User: The target is a histidine kinase from Pseudomonas.

Target sequence: MEGEYPTLLDVFLTDSENRISRLRQLMGASVFDLQELSMLAHSFKGSSSNMGALRLADLCRELEERSRRADSSGLGELLAALDLEYSTVRRLFDAERQFFTAHP

Starting minibinder sequence: SEAGQRVLRLAPSGHVDDVIALREELKKEATPDDEEKLDVIEELDFVLRSVKELRRKLKAKGLDDEKSRKKAERRLFKFLAKNFKKVLERQQ

Here is the predicted structure of the unmutated complex.
């Protein structure tokens, strides 16, 4: 059985995959739903902060702020930065999960 | 943050019912622009989803007796409280 901390990592990563997938859908639409984008960015910021993924949380904060002020400039670049940072976080959390499984 | 401190006071006990109760209290108190309370509500949602997953894993291993469940849940709350405390300290 995986321990308590790896369970937190699993739940975070599952939630994050769903959020990233939904962000891509929203960004691909011809008309942006800025309210949903802001809400999703806010939620992702919160979970990232709680798990210590602070660079990811900062990117989510920027996305939330731009969405709130209806500033669509650079959102494509921001989403690309989010995807890259999430990939880094996923690799680090997968490694950390394996470490705590081996050294309980 | 007032709402954050309420969460930190819950962490030592580790009782799921207290987390549920705090979440409901904050939902009644929060206005749509109360970012701090809304942030804490989402954090409590994450805690509850984590407990659900932990319970599923314990049941799959045959470790879902009350003693084992309470021990695992206390450890989970300890990790979450530690991370939340660090986030609050960095906001200063």
């Amino acid at each position: 059985m995986e321990g308590e901390y790896p369970t937190l990592l699993d739940v975070f990563l599952t939630d994050s995959e769903n959020r990233i997938s939904r962000l891509r859908q929203l960004m691909g639409a011809s008309v942006f739903d800025l309210q949903e984008l802001s809400m999703l960015a806010h939620s992702f910021k919160g979970s990232s902060s709680n798990m210590g993924a602070l660079r990811l949380a900062d990117l989510c904060r920027e996305l939330e702020e731009r969405s709130r002020r209806a500033d669509s400039s650079g959102l494509g670049e921001l989403l690309a930065a989010l995807d890259l940072e999430y990939s880094t976080v996923r690799r680090l959390f997968d490694a950390e999960r394996q470490f705590f499984t081996a050294h309980p | 943050s007032e709402a954050g401190q309420r969460v930190l006071r819950l962490a030592p006990s580790g009782h799921v019912d207290d987390v549920i109760a705090l979440r409901e209290e904050l939902k009644k108190e929060a206005t749509p622009d109360d970012e701090e309370k809304l942030d804490v509500i989402e954090e409590l949602d994450f805690v509850l989803r984590s407990v659900k997953e932990l319970r599923r894993k314990l049941k799959a291993k045959g470790l879902d007796d009350e003693k084992s469940r309470k021990k695992a849940e206390r450890r989970l709350f300890k990790f979450l409280a530690k991370n939340f405390k660090k986030v609050l300290e960095r906001q200063q």

All structures and binding changes here are computed by a model, not measured. What does K61A in the binder do?

Advisor: K61A is predicted to be harmful. K61, on binder helix 3, has no consistent contact with the target, yet the alanine variant cannot be placed with confidence. The contacts do not explain the loss. The starting design remains the incumbent, the best so far and the base for the next substitution.

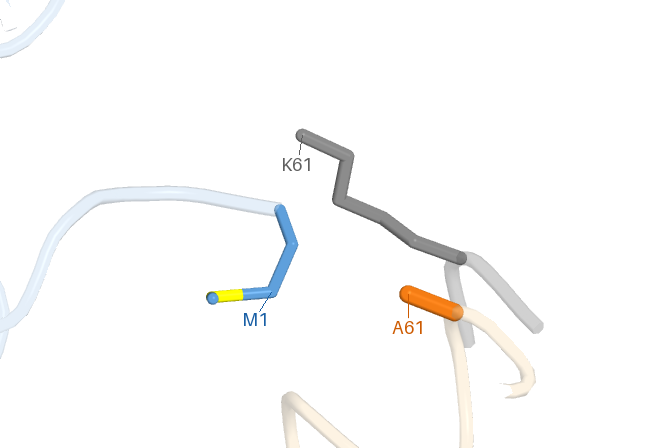
K61A is shown with target M1, with the old side chain in gray, the new one in orange and the target in blue. Throughout, dashed lines are the polar contacts of just the one model drawn; a bond that most other predictions lack is treated as absent in the text.

User: What about K57I?

Advisor: This is a predicted loss. K57, on helix 3, forms salt bridges with target E2 and D10 and a hydrogen bond to target T7. The variant has no reliable pose, but an isoleucine side chain can make neither kind of interaction, which is the likely cost. K57 stays.

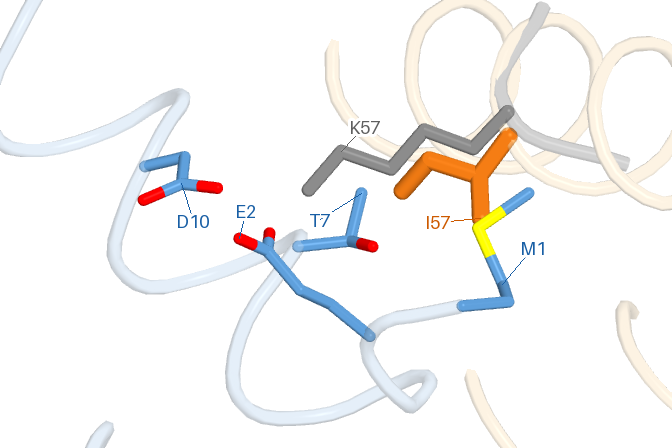
K57I is shown with target M1, E2, T7 and D10, with the variant laid onto the earlier design's pose.

User: How does R75H fare?

Advisor: It is expected to reduce affinity. R75, on helix 4, rests against target E4, while the histidine design's placement is uncertain. Histidine is shorter and mostly neutral, so it may be a poorer neighbor for that glutamate. The incumbent is unchanged.

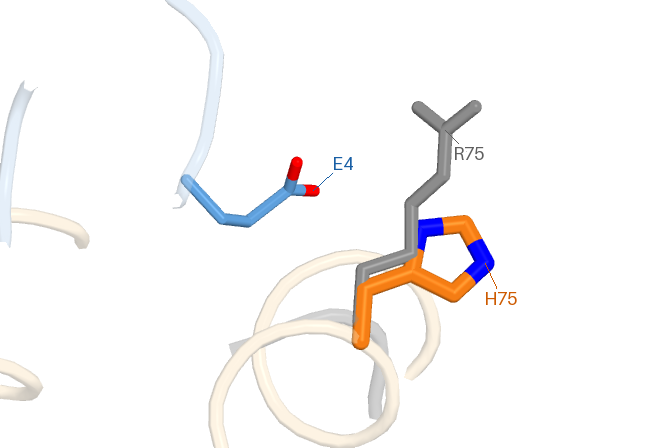
Binder substitution R75H is shown with target E4.

User: And E43N?

Advisor: E43N is predicted to be harmless, with no gain either. E43, on helix 3, lies against target N50. Asparagine keeps that contact and adds a hydrogen bond to it. The negative charge seems dispensable, and an extra hydrogen bond need not pay off, since polar groups give up water to form one. E43 is retained.

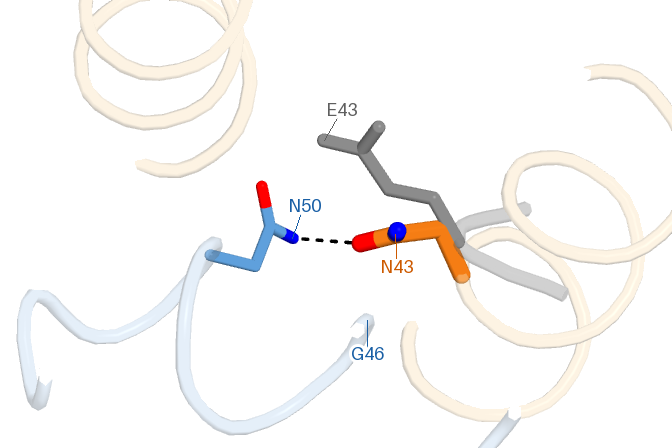
E43N is drawn with target G46 and N50.

User: What happens with E42K?

Advisor: The prediction is a loss, so the incumbent stands. E42, on helix 3, sits against target S43 and hydrogen-bonds to it. Lysine reverses the charge and cannot accept a hydrogen bond through its side chain. That could spoil the pairing, though there is no dependable model of the new complex to check.

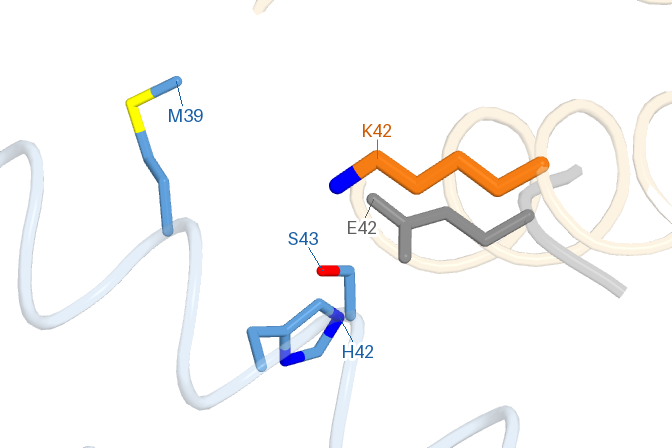
E42K appears with target M39, H42 and S43.

User: What does S50A do?

Advisor: S50A is predicted to be harmful and is dropped. S50, on helix 3, only grazes target T7, L8 and V11, and with alanine the binding arrangement is unresolved. The serine hydroxyl may matter, but such light contacts do not show how.

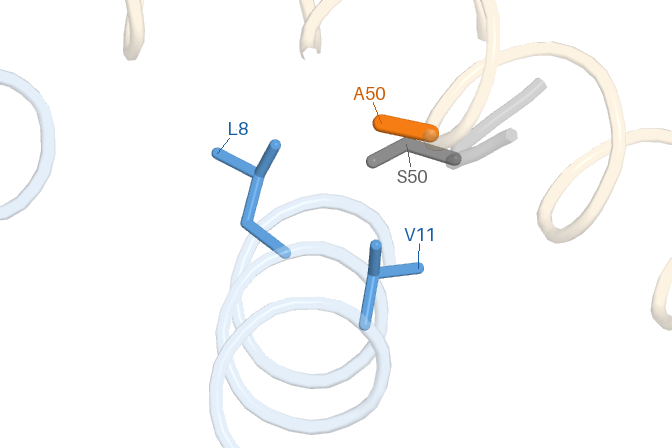
S50A is shown with target L8 and V11.

User: How about K57R?

Advisor: K57R is expected to enhance affinity. Arginine keeps the salt bridge to target D10 and lies along target T7 and D10, although lysine's bridge to target E2 and hydrogen bond to T7 are gone. Taken with K57I, this suggests that the position needs a long, positive side chain, with arginine's broad tip perhaps fitting better. This design becomes the incumbent.

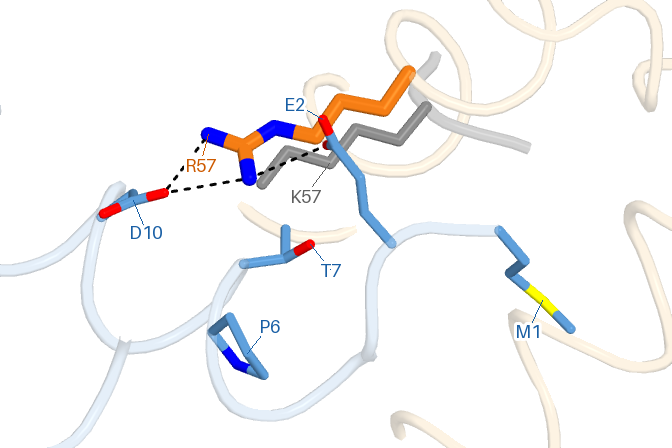
K57R is drawn with target M1, E2, P6, T7 and D10.

User: What is the effect of A72Q?

Advisor: It brings a large predicted loss. A72, on helix 4, just brushes target E4, and the glutamine variant yields no trustworthy pose. There may be too little room for a longer side chain near the target's N-terminal end. Alanine stays.

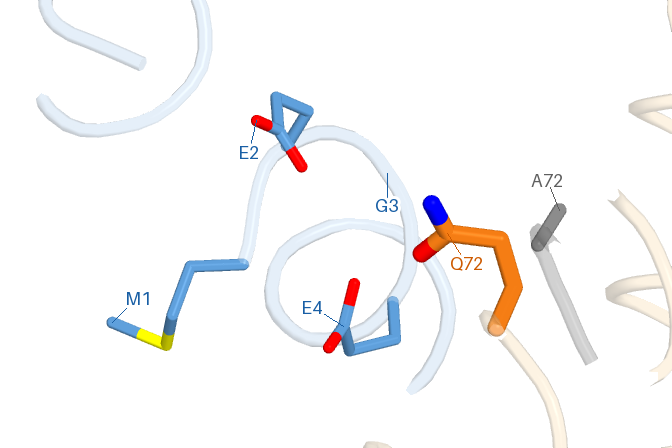
A72Q appears with target M1, E2, G3 and E4.

User: And E35V?

Advisor: Affinity is expected to fall. E35, on helix 3, forms a salt bridge with target R68, whereas valine makes only glancing contact with target H42 and R68. A short hydrocarbon side chain apparently offers too little to replace the charge pair. The K57R design remains the incumbent.

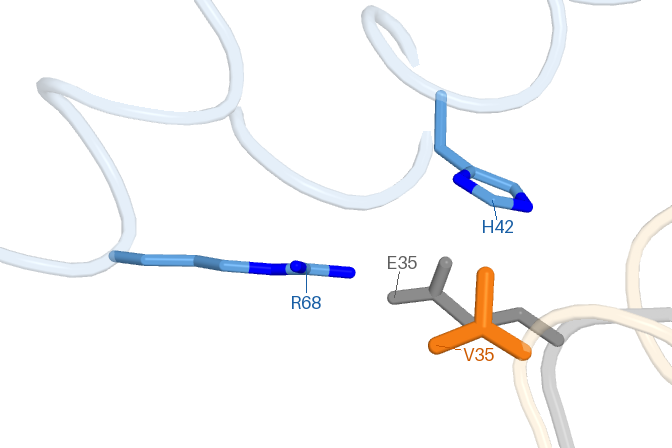
E35V is shown with target H42 and R68.

User: What does L80W do?

Advisor: L80W gives a large predicted gain. At this helix 4 position, both leucine and tryptophan pack against target L8. Elsewhere, binder E43 gains a hydrogen bond to target N50, binder R57 gains one to target T7, and binder F79 settles against target E4. The bigger ring may fill the hydrophobic interface more fully and seat both helices better. The incumbent is now K57R/L80W.

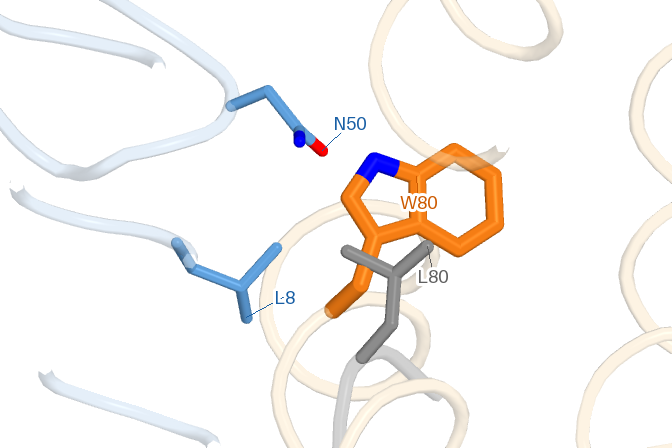
L80W is drawn with target L8 and N50.

User: What about W80F at the same position?

Advisor: It is predicted to be harmless, about level with the incumbent. Phenylalanine leans on target N50, where tryptophan leans on target L8. Since either ring serves, aromatic bulk seems to matter more than one particular contact or tryptophan's ring nitrogen. W80 is carried forward.

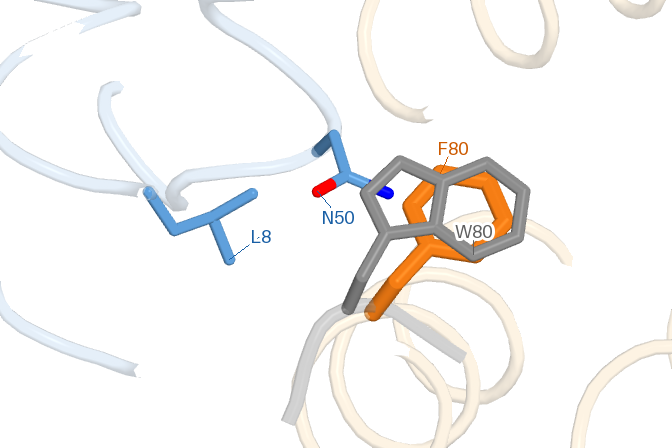
W80F is shown with target L8 and N50.

User: How does V47Y fare?

Advisor: V47Y is predicted to be helpful. Neither residue at this helix 3 position makes lasting contact with the target, so the effect is presumably indirect. Binder L38 gains a backbone hydrogen bond to target H42, binder E42 packs against that histidine, and binder D39 gains a salt bridge with target K45. Binder E35 also no longer sits near the like charge of target E64.

Against that, binder E43 loses its packing with target N50, and binder R57 its hydrogen bond to target T7. Which shifts matter is unclear. The incumbent becomes V47Y/K57R/L80W.

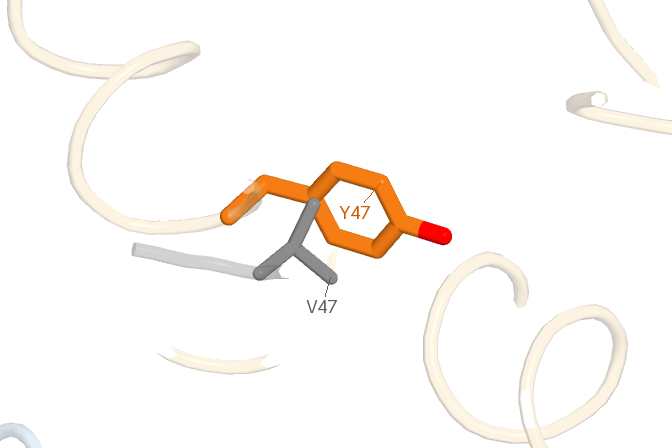
V47Y is shown on the binder, with no target residue close enough to be drawn.

User: And F79Y?

Advisor: Predicted affinity is essentially unchanged. Either ring, on helix 4, rests against target E4 and Y5, so the added hydroxyl seems to be tolerated without contributing. The incumbent keeps F79.

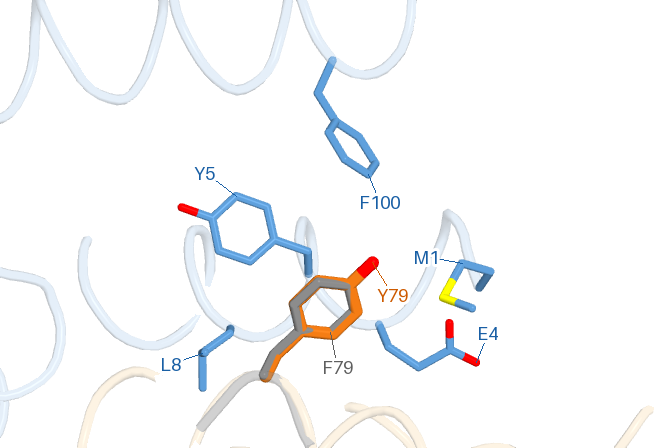
F79Y appears with target M1, E4, Y5, L8 and F100.

User: What happens with L76F?

Advisor: This substitution is expected to reduce affinity. L76, on helix 4, contacts target E4 and L8, while phenylalanine contacts target E4 and T7. Binder F79 picks up target L8, but binder W80 loses it, and binder L54 and R75 both lose their packing with target E4. The ring probably disturbs a cluster that already fits well around leucine, so L76 stays.

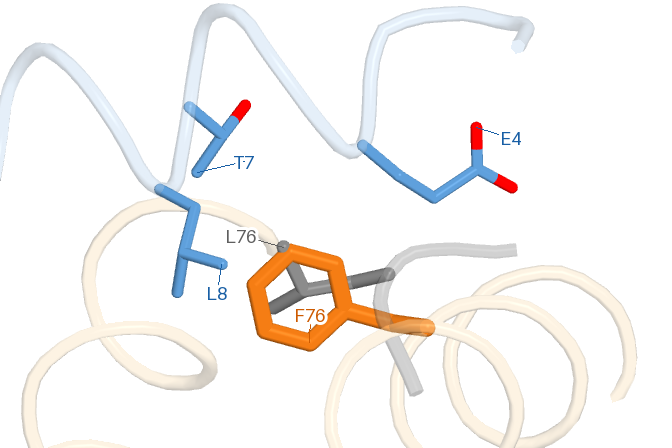
L76F is drawn with target E4, T7 and L8.

User: What about F84H?

Advisor: F84H is predicted to be harmless but no better, and is not kept. F84, on helix 4, only skims target N50, and histidine has no regular target partner. Binder E35 now lies against target H42 and near target E64, and binder R57 regains its hydrogen bond to target T7.

Meanwhile, the contacts that came with V47Y, from binder L38, D39 and E42 to target H42 and K45, disappear. Their loss at no net cost is a reason for caution in crediting them with that earlier gain.

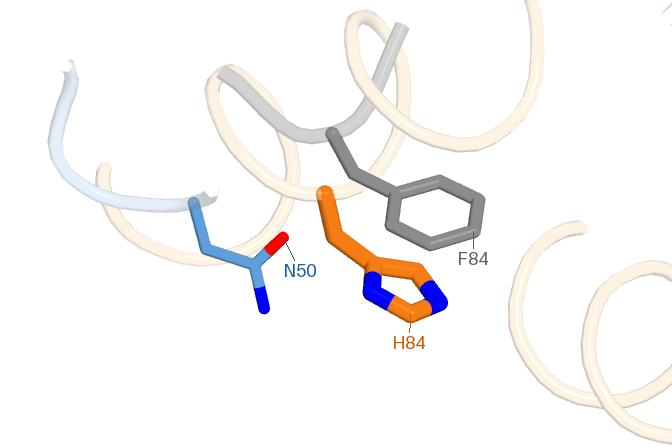
F84H is shown with target N50.

User: What does S50L do?

Advisor: It is predicted to be very harmful. Serine sits lightly beside target T7, L8 and V11, but the leucine design adopts a different pose, with L50 against target E96. Leucine likely does not fit in the original arrangement. Because alanine also does worse, size cannot be the whole story, and the position seems to favor a side chain both small and polar. S50 is retained.

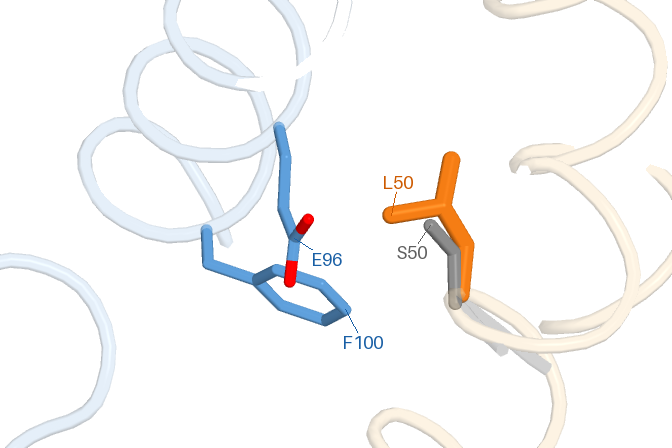
S50L is shown with target E96 and F100, with the old binder laid onto the variant's pose.

User: How does K71D fare?

Advisor: The result is a predicted loss. K71, on helix 4, has marginal contact with target M1, and aspartate has no stable partner on the target. Binder F79 gains packing with target F100, while binder W80 loses a backbone hydrogen bond to target N50. A negative charge may be unwelcome near the target's acidic N-terminal stretch, though no direct repulsion appears in the contacts. The incumbent holds.

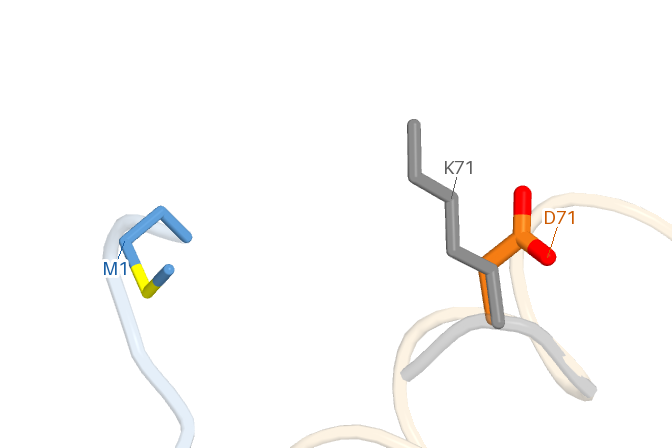
K71D is drawn with target M1.

User: And R49W?

Advisor: R49W is expected to reduce affinity sharply. R49, on helix 3, forms a salt bridge with target D15, despite lying near the positive target R19. Tryptophan gives up that bridge and packs against target R19 and S43.

Binder E42 gains a hydrogen bond to target H42, and binder E43 gains one to target S49 along with packing against target N50. However, binder L54 comes away from target E4, and binder V87 from target S49. The new contacts apparently cannot make up for the lost charge pair and packing, so R49 stays.

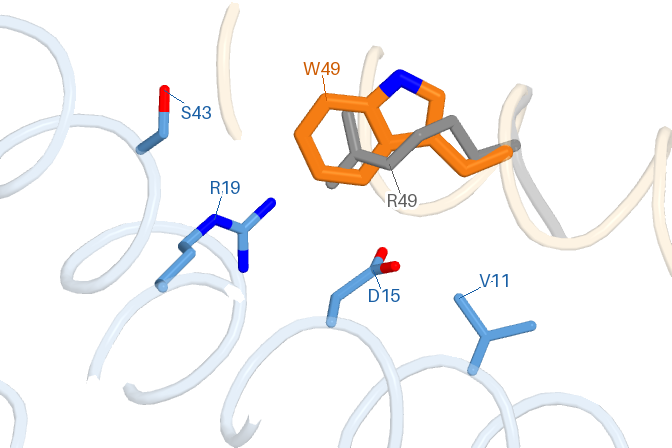
R49W appears with target V11, D15, R19 and S43.

User: Which design is best overall?

Advisor: It is V47Y/K57R/L80W, a large predicted gain over the start, with a confidently modelled interface.

Its sequence is: SEAGQRVLRLAPSGHVDDVIALREELKKEATPDDEEKLDVIEELDFYLRSVKELRRRLKAKGLDDEKSRKKAERRLFKFWAKNFKKVLERQQ

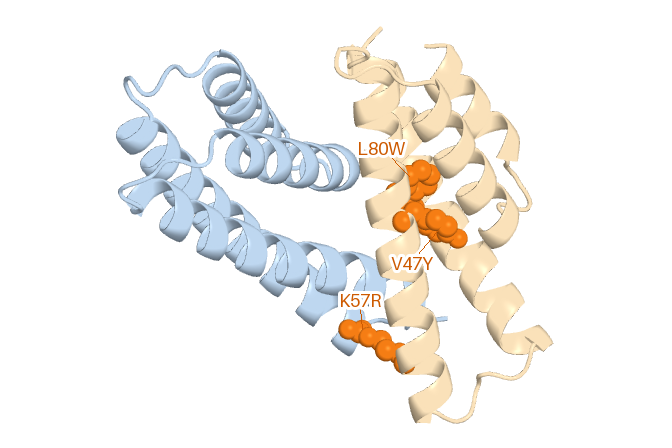
The whole final complex is shown with the target in pale blue, the binder in pale orange and the side chains that differ from the start as orange spheres.

User: What does this target want from a binder?

Advisor: The predictions favor a hydrophobic center presented by binder helices 3 and 4. Binder F46, which is not varied here, lies against target L8, V11, F12, S47, N50 and M51, and binder L76 and W80 join it around target L8. Position 80 does best with an aromatic ring, 76 prefers leucine to phenylalanine, and 79 accepts phenylalanine or tyrosine. Tyrosine is favored at binder position 47, apparently indirectly.

Around that center, they favor complementary charges: binder R57 with target D10, binder R49 with target D15, and binder E35 with target R68. Hydrogen bonds complete the surface, from binder E42 to target S43 and from binder E43 and N83 to target N50, with asparagine also acceptable at binder position 43.

On the binder, the predictions argue against making positions 35, 49 or 57 hydrophobic, reversing the charge at 42 or 71, and putting larger side chains at 50 or 72, where serine and alanine do best. They also favor keeping K61 and R75. As K61, S50 and A72 suggest, a residue with little visible contact is not necessarily free to change.